Changing a nanobody against a fibronectin type III domain

The surface covered by this nanobody was a patch of beta strands and an adjoining loop on a fibronectin type III domain-containing protein from Pseudarthrobacter sp. NBSH8. Every structure and outcome here was predicted by computer, and none was tested experimentally.

The target: MRVCQGPRGAVVKVQGKSLLASWTAPASDGGFPVTDYLIGTSTDGVNWRTFGDGVSTAPNTKITGLLGKTEYLVRIAAVSEPGTGAWLTTTATTK

The starting nanobody: QVQLVESGGGLVQPGRSLRLSCAASGYTIKDYAIAWYRQAPGKQRELVASILPSGTAGYADSVKGRFTISRDNGKNTVYLQMNSLKPEDTAVYYCNVIDKDYWGQGTQVTVSS

Predicted complex (target, then binder):
Amino acid sequence: MRVCQGPRGAVVKVQGKSLLASWTAPASDGGFPVTDYLIGTSTDGVNWRTFGDGVSTAPNTKITGLLGKTEYLVRIAAVSEPGTGAWLTTTATTK
Amino acid sequence: QVQLVESGGGLVQPGRSLRLSCAASGYTIKDYAIAWYRQAPGKQRELVASILPSGTAGYADSVKGRFTISRDNGKNTVYLQMNSLKPEDTAVYYCNVIDKDYWGQGTQVTVSS
């Protein structure tokens, strides 16, 4: 086992132009501890931006810098020493 | 169990068109982002087109202007209209919820002169 499995159970709450994302840690870390989560957003599913929330093992983040009244895909992956694990993707629309 | 079934593939000459269908059963797709992917022999599977719940679509550069993704939530189905097909479009085409790791059989598209 090399990289982490994907996070589970993402919930996104809309807070104006921000999205409050929370999730459950992966069921398996692939034998290496989770050291961070990567957060990505996209408005088309093809072009993604990485949201910089710093290094954190907290299973939540507030995603800022988004356009209002805009549909976003939000994706989350756990990071460990071997690299980035599988993505969990969900959608939300800002106000 | 969630199932997405691809159909509509075939053998066509370059410059012709095909329309692929992705029919869902076991759940309603209206709230999911769905994508078409393709995998040619010896290559990695690549995203071709995506469609968000709102109907907003995205395309890989290699297919922009030739392919159109659409959804019909009433039929629980997503489509890929492929125009001006090239031999480089030859692949097995798959549809899936974005970032899910379950894959069906796909539908073969062969573009040959």

Numbering ran sequentially along each chain, without an antibody scheme. At the start, the binder's CDR2 lay against the target loop at D44 and G45 and the strand residues E71, L73 and T91. Binder A33 in CDR1 met target L73, framework L47 met target V46, and D99 in CDR3 reached target W87 and T89. Each change was made in the binder, on the best design so far, which I will call the incumbent.

Relative to the starting design, S50V made the predicted interaction stronger. The serine had hydrogen-bonded to the backbone of target D44 and rested on G45. Valine gave up the bond but stayed against G45, while binder I98 gained contact with target T89. A buried hydroxyl must repay the cost of shedding water, and perhaps this one had not. V50 was carried forward.

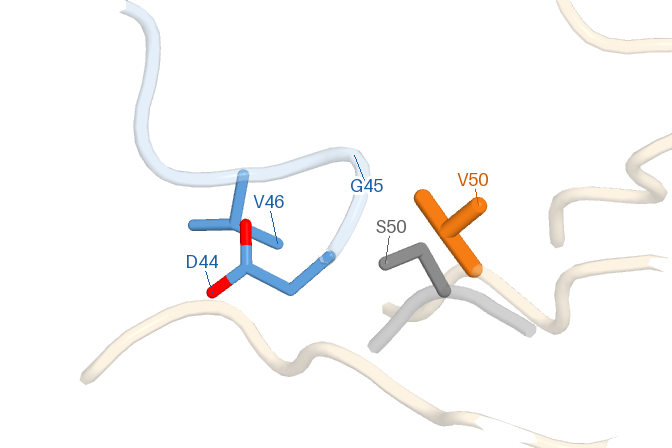
S50V beside target D44, G45 and V46, with the old side chain gray, the new one orange and target residues blue. In every panel, a dashed line is a polar contact in that particular model; the description keeps to bonds found in a majority of the models.

When P53V was assessed, the model had it falling far short of the incumbent. The proline had only grazed target E71 and T91, and the variant could not be placed with confidence. Such light contact explained little, but proline restricts the backbone and may have held CDR2 in shape.

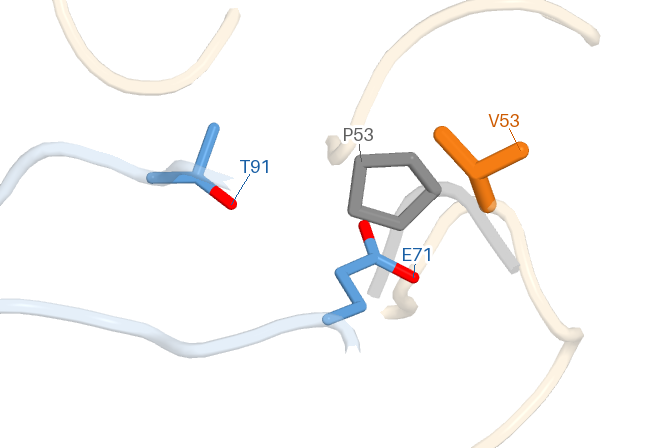
P53V beside target E71 and T91.

With L52Y introduced, predicted affinity fell sharply. The leucine had nestled among target D44, E71 and L73, bridging loop and strand. Tyrosine yielded no reliable complex, possibly because its ring was too large for that space.

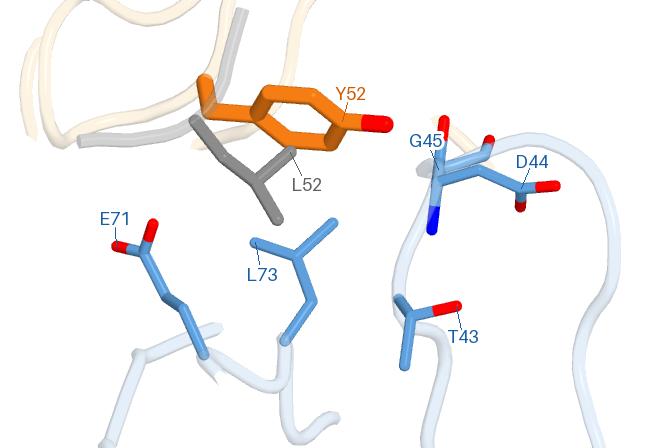
L52Y among target T43, D44, G45, E71 and L73.

Against the incumbent, L52F+S54G made the modelled interaction much weaker, and the binding position became uncertain. Another ring had replaced the leucine, while glycine removed the hydroxyl that bonded to target E71. Either change could have been responsible.

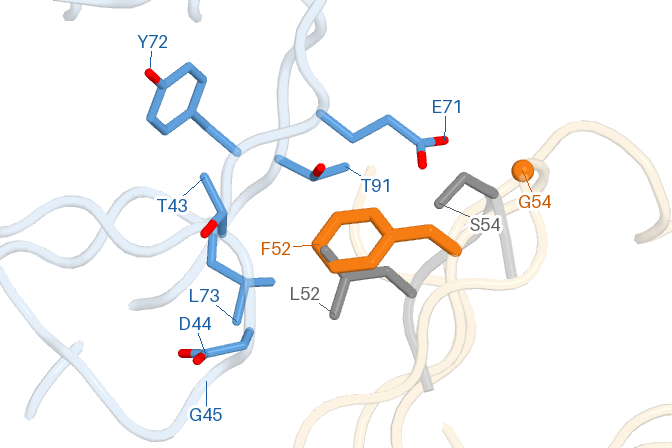
L52F+S54G with target T43, D44, G45, E71, Y72, L73 and T91.

S54N was predicted to underperform the incumbent by a wide margin. The serine had hydrogen-bonded to target E71 through both backbone and side chain. Asparagine can also donate hydrogen bonds, yet no dependable arrangement emerged, suggesting that polarity alone was not enough.

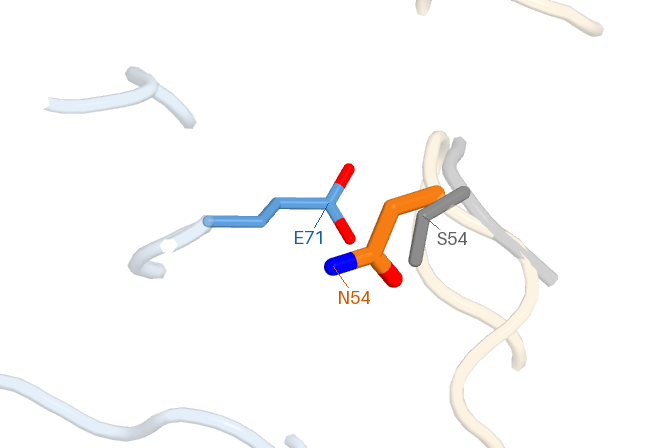
S54N, laid onto the earlier design's pose, beside target E71.

With L52V in place, computed affinity dropped steeply, and the binder found no convincing seat. Valine is shorter and branches nearer the backbone, so it may not have spanned target D44, E71 and L73. Taken with the aromatic variants, this pointed to a need for leucine's particular shape.

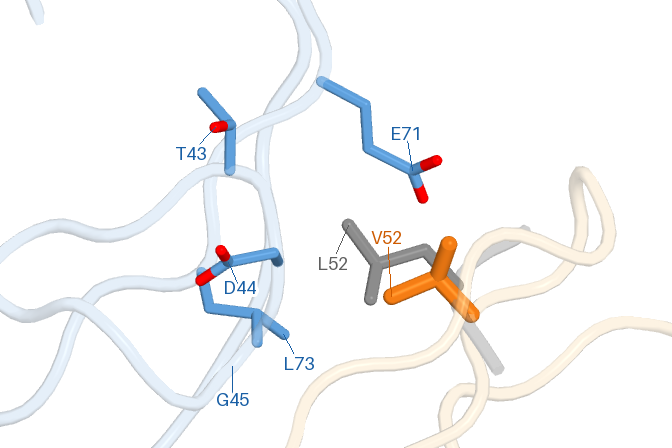
L52V among target T43, D44, G45, E71 and L73.

Compared with the incumbent, G58V greatly weakened the predicted interaction. The glycine had just brushed target D44 and V46, and the variant's placement was unreliable. A side chain here might have crowded the target loop or strained the binder's backbone.

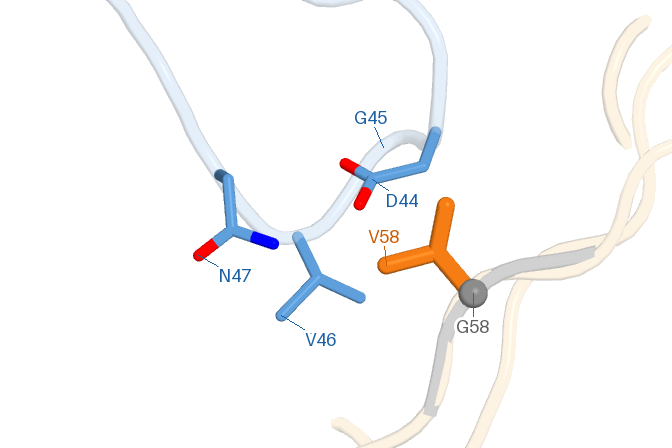
G58V, laid onto the earlier design's pose, beside target D44, G45, V46 and N47.

V50H, on assessment, trailed far behind the incumbent in the prediction. Valine had sat against target G45, essentially bare backbone. Histidine gave no trustworthy complex, and I would infer that its bulky, polar ring did not fit so close an approach.

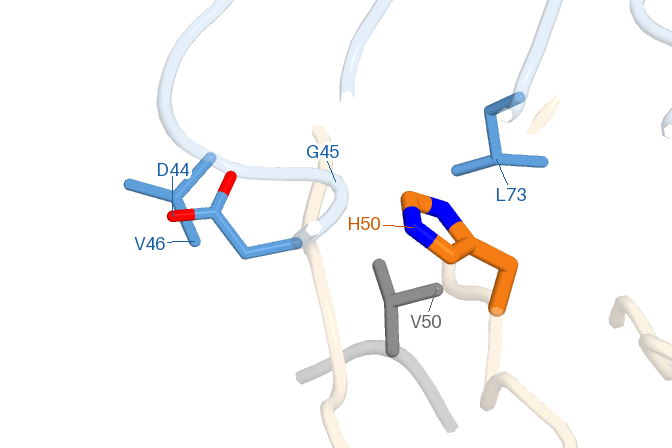
V50H beside target D44, G45, V46 and L73.

With T56S+A57N introduced, expected affinity fell a long way. Binder T56 had only skimmed target T43 and E71, and A57 had skimmed D44. The variant's position was unresolved, and those faint contacts did not explain the loss or say which change caused it.

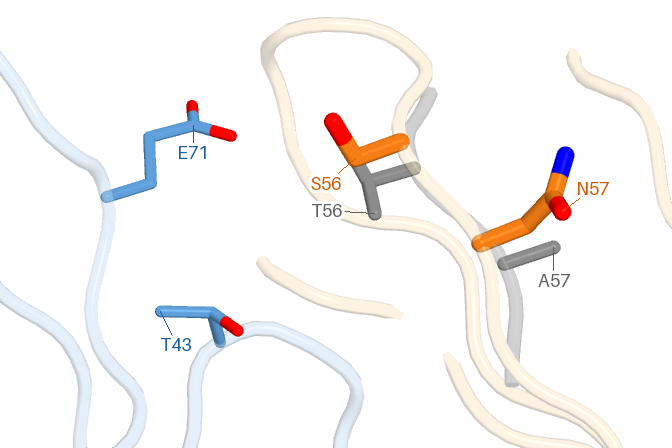
T56S+A57N with target T43 and E71.

Relative to the incumbent, P53R+S54R made the computed interaction far weaker, again without a credible complex. Arginines might seem natural partners for target E71, but the pair removed both the proline and the serine's hydroxyl. Since replacing the proline alone had already been costly, this said little about arginine at 54.

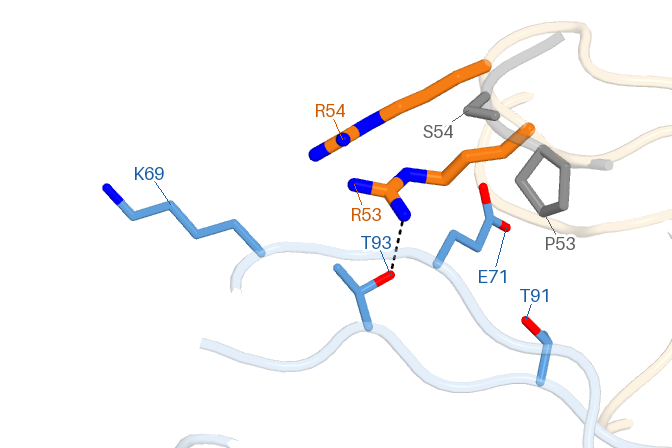
P53R+S54R with target K69, E71, T91 and T93.

S54R+D99E was predicted to outperform the incumbent. R54 kept the backbone hydrogen bond to target E71 and traded the serine's side-chain bond for packing along E71 and T93. D99 had rested on target L88 and T89, whereas the longer E99 lay against T90 and T91 and hydrogen-bonded to them, including the T91 backbone.

CDR2 also adjusted. Binder V50 moved from target G45 to D44, L52 exchanged D44 for Y72, and G55 gained a backbone bond to E71. Greater reach along the strands was a plausible explanation, though neither change could take the credit alone. Both were carried forward.

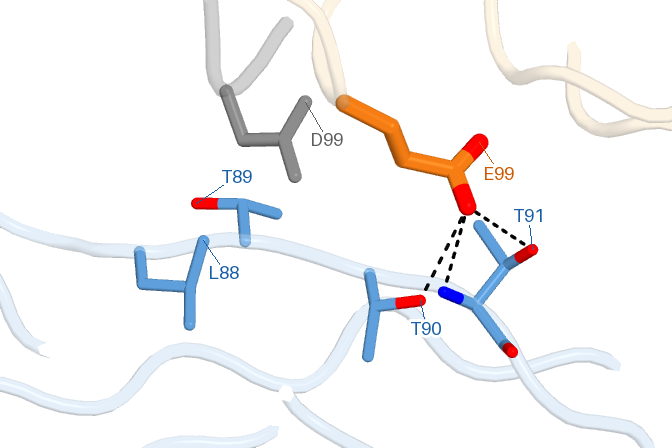
The D99E change beside target L88, T89, T90 and T91.

With R54T introduced, predicted affinity fell heavily. Threonine kept the backbone bond and packing at target E71, and even added a side-chain bond, but it did not reach T93. Binder V50 and L52 regained their earlier contacts with the target loop, while L52 lost target Y72, P53 lost T91 and G55 lost its bond to E71. In this setting, arginine's long reach seemed worth more than a local hydrogen bond.

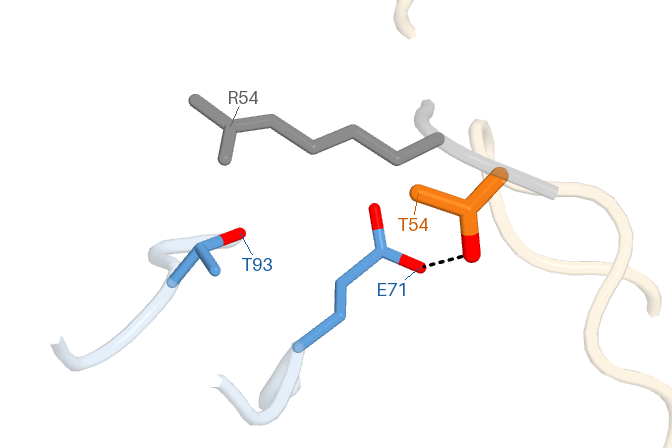
R54T beside target E71 and T93.

Measured against the incumbent in the model, E99D made the interaction much weaker. Aspartate still bonded to and packed against target T90, but lost T91 altogether, and the CDR2 contacts from L52 to target Y72 and G55 to E71 disappeared too. The charge was unchanged, so glutamate's extra methylene was the likely difference. R54 had not sustained the gain without E99.

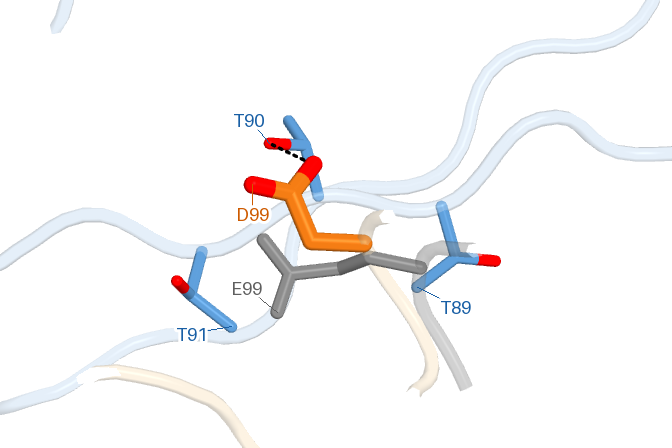
E99D beside target T89, T90 and T91.

When V50A was assessed, the binder was predicted to surpass the incumbent. Valine had been leaning on target D44, and alanine settled against G45 instead. Binder A33 gained contact with target L73, and L52 picked up T43 and D44 while releasing Y72. The backbone bonds from binder G55 and T56 to target E71 were lost. Across serine, valine, histidine and alanine, the simplest reading was that a small nonpolar group let the binder sit snugly on the loop. A50 was carried forward.

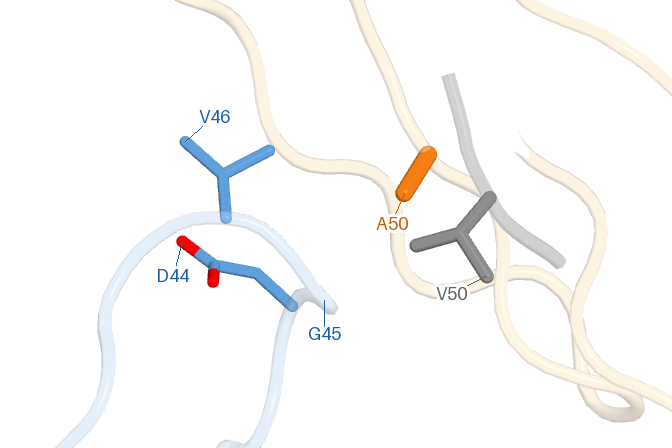
V50A beside target D44, G45 and V46.

With T56H introduced, predicted affinity held about steady. Threonine had scarcely reached target T43, while histidine lay against T43 and D44. The added contact brought no clear benefit, perhaps because it was at the rim of the interface, and T56 stayed.

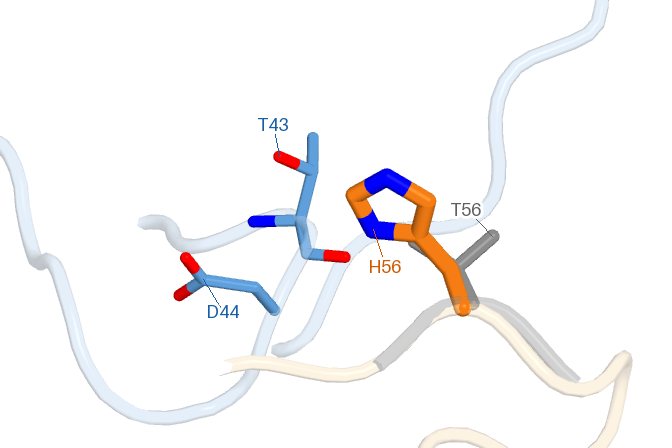
T56H beside target T43 and D44.

Relative to the incumbent, T56I+E99T made the predicted interaction far weaker, and no reliable placement was found. Isoleucine replaced a residue with only a slight hold on target T43. Threonine replaced the glutamate that lay on target T89 and T90 and bonded to T91. The aspartate result made the shortening at 99 the likelier cause, but the changes were not separated.

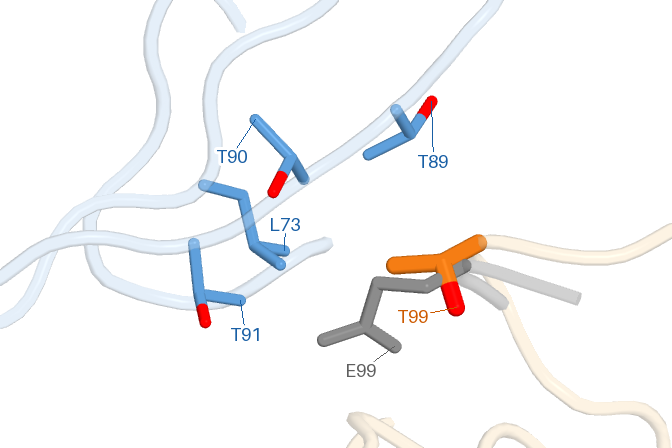
The E99T change beside target L73, T89, T90 and T91.

The best design overall was therefore S50A+S54R+D99E. It was predicted to bind far better than the starting nanobody, with a confidently modelled interface.

Its sequence: QVQLVESGGGLVQPGRSLRLSCAASGYTIKDYAIAWYRQAPGKQRELVAAILPRGTAGYADSVKGRFTISRDNGKNTVYLQMNSLKPEDTAVYYCNVIEKDYWGQGTQVTVSS

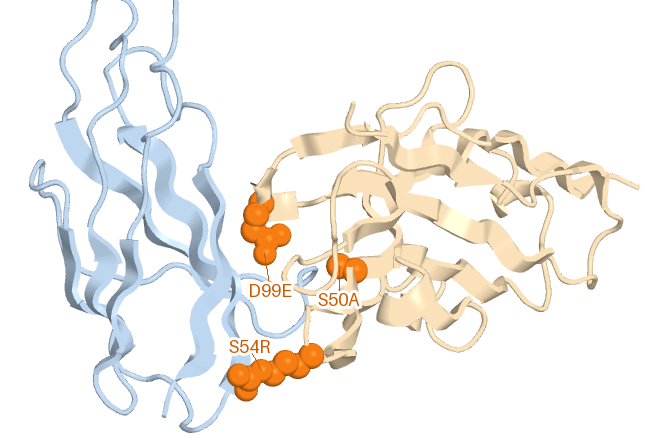
The final complex, with the target pale blue, the binder pale orange and side chains that differ from the start as orange spheres.

So what did this target want? Against its loop, the predictions favored a small nonpolar side chain at binder position 50, with alanine on target G45, and glycine at 58, whose backbone bonded to that of target D44. In the middle, they favored leucine at 52, spanning target T43, D44, E71 and L73, with proline beside it at 53. Along the strands they favored long side chains used together: arginine at 54 lying on target E71 and T93, and glutamate at 99 lying on T89 and T90 and bonding to T91. Binder A33, L47 and I98 added packing on target L73, V46 and T89, respectively, but were never varied.

The predictions argued against a bulky ring at 50, aromatics or valine at 52, replacing P53 or G58, and shortening R54 or E99. They also gave no reason to chase contacts for their own sake, since extra packing at 56 made little difference and designs could improve while giving up hydrogen bonds.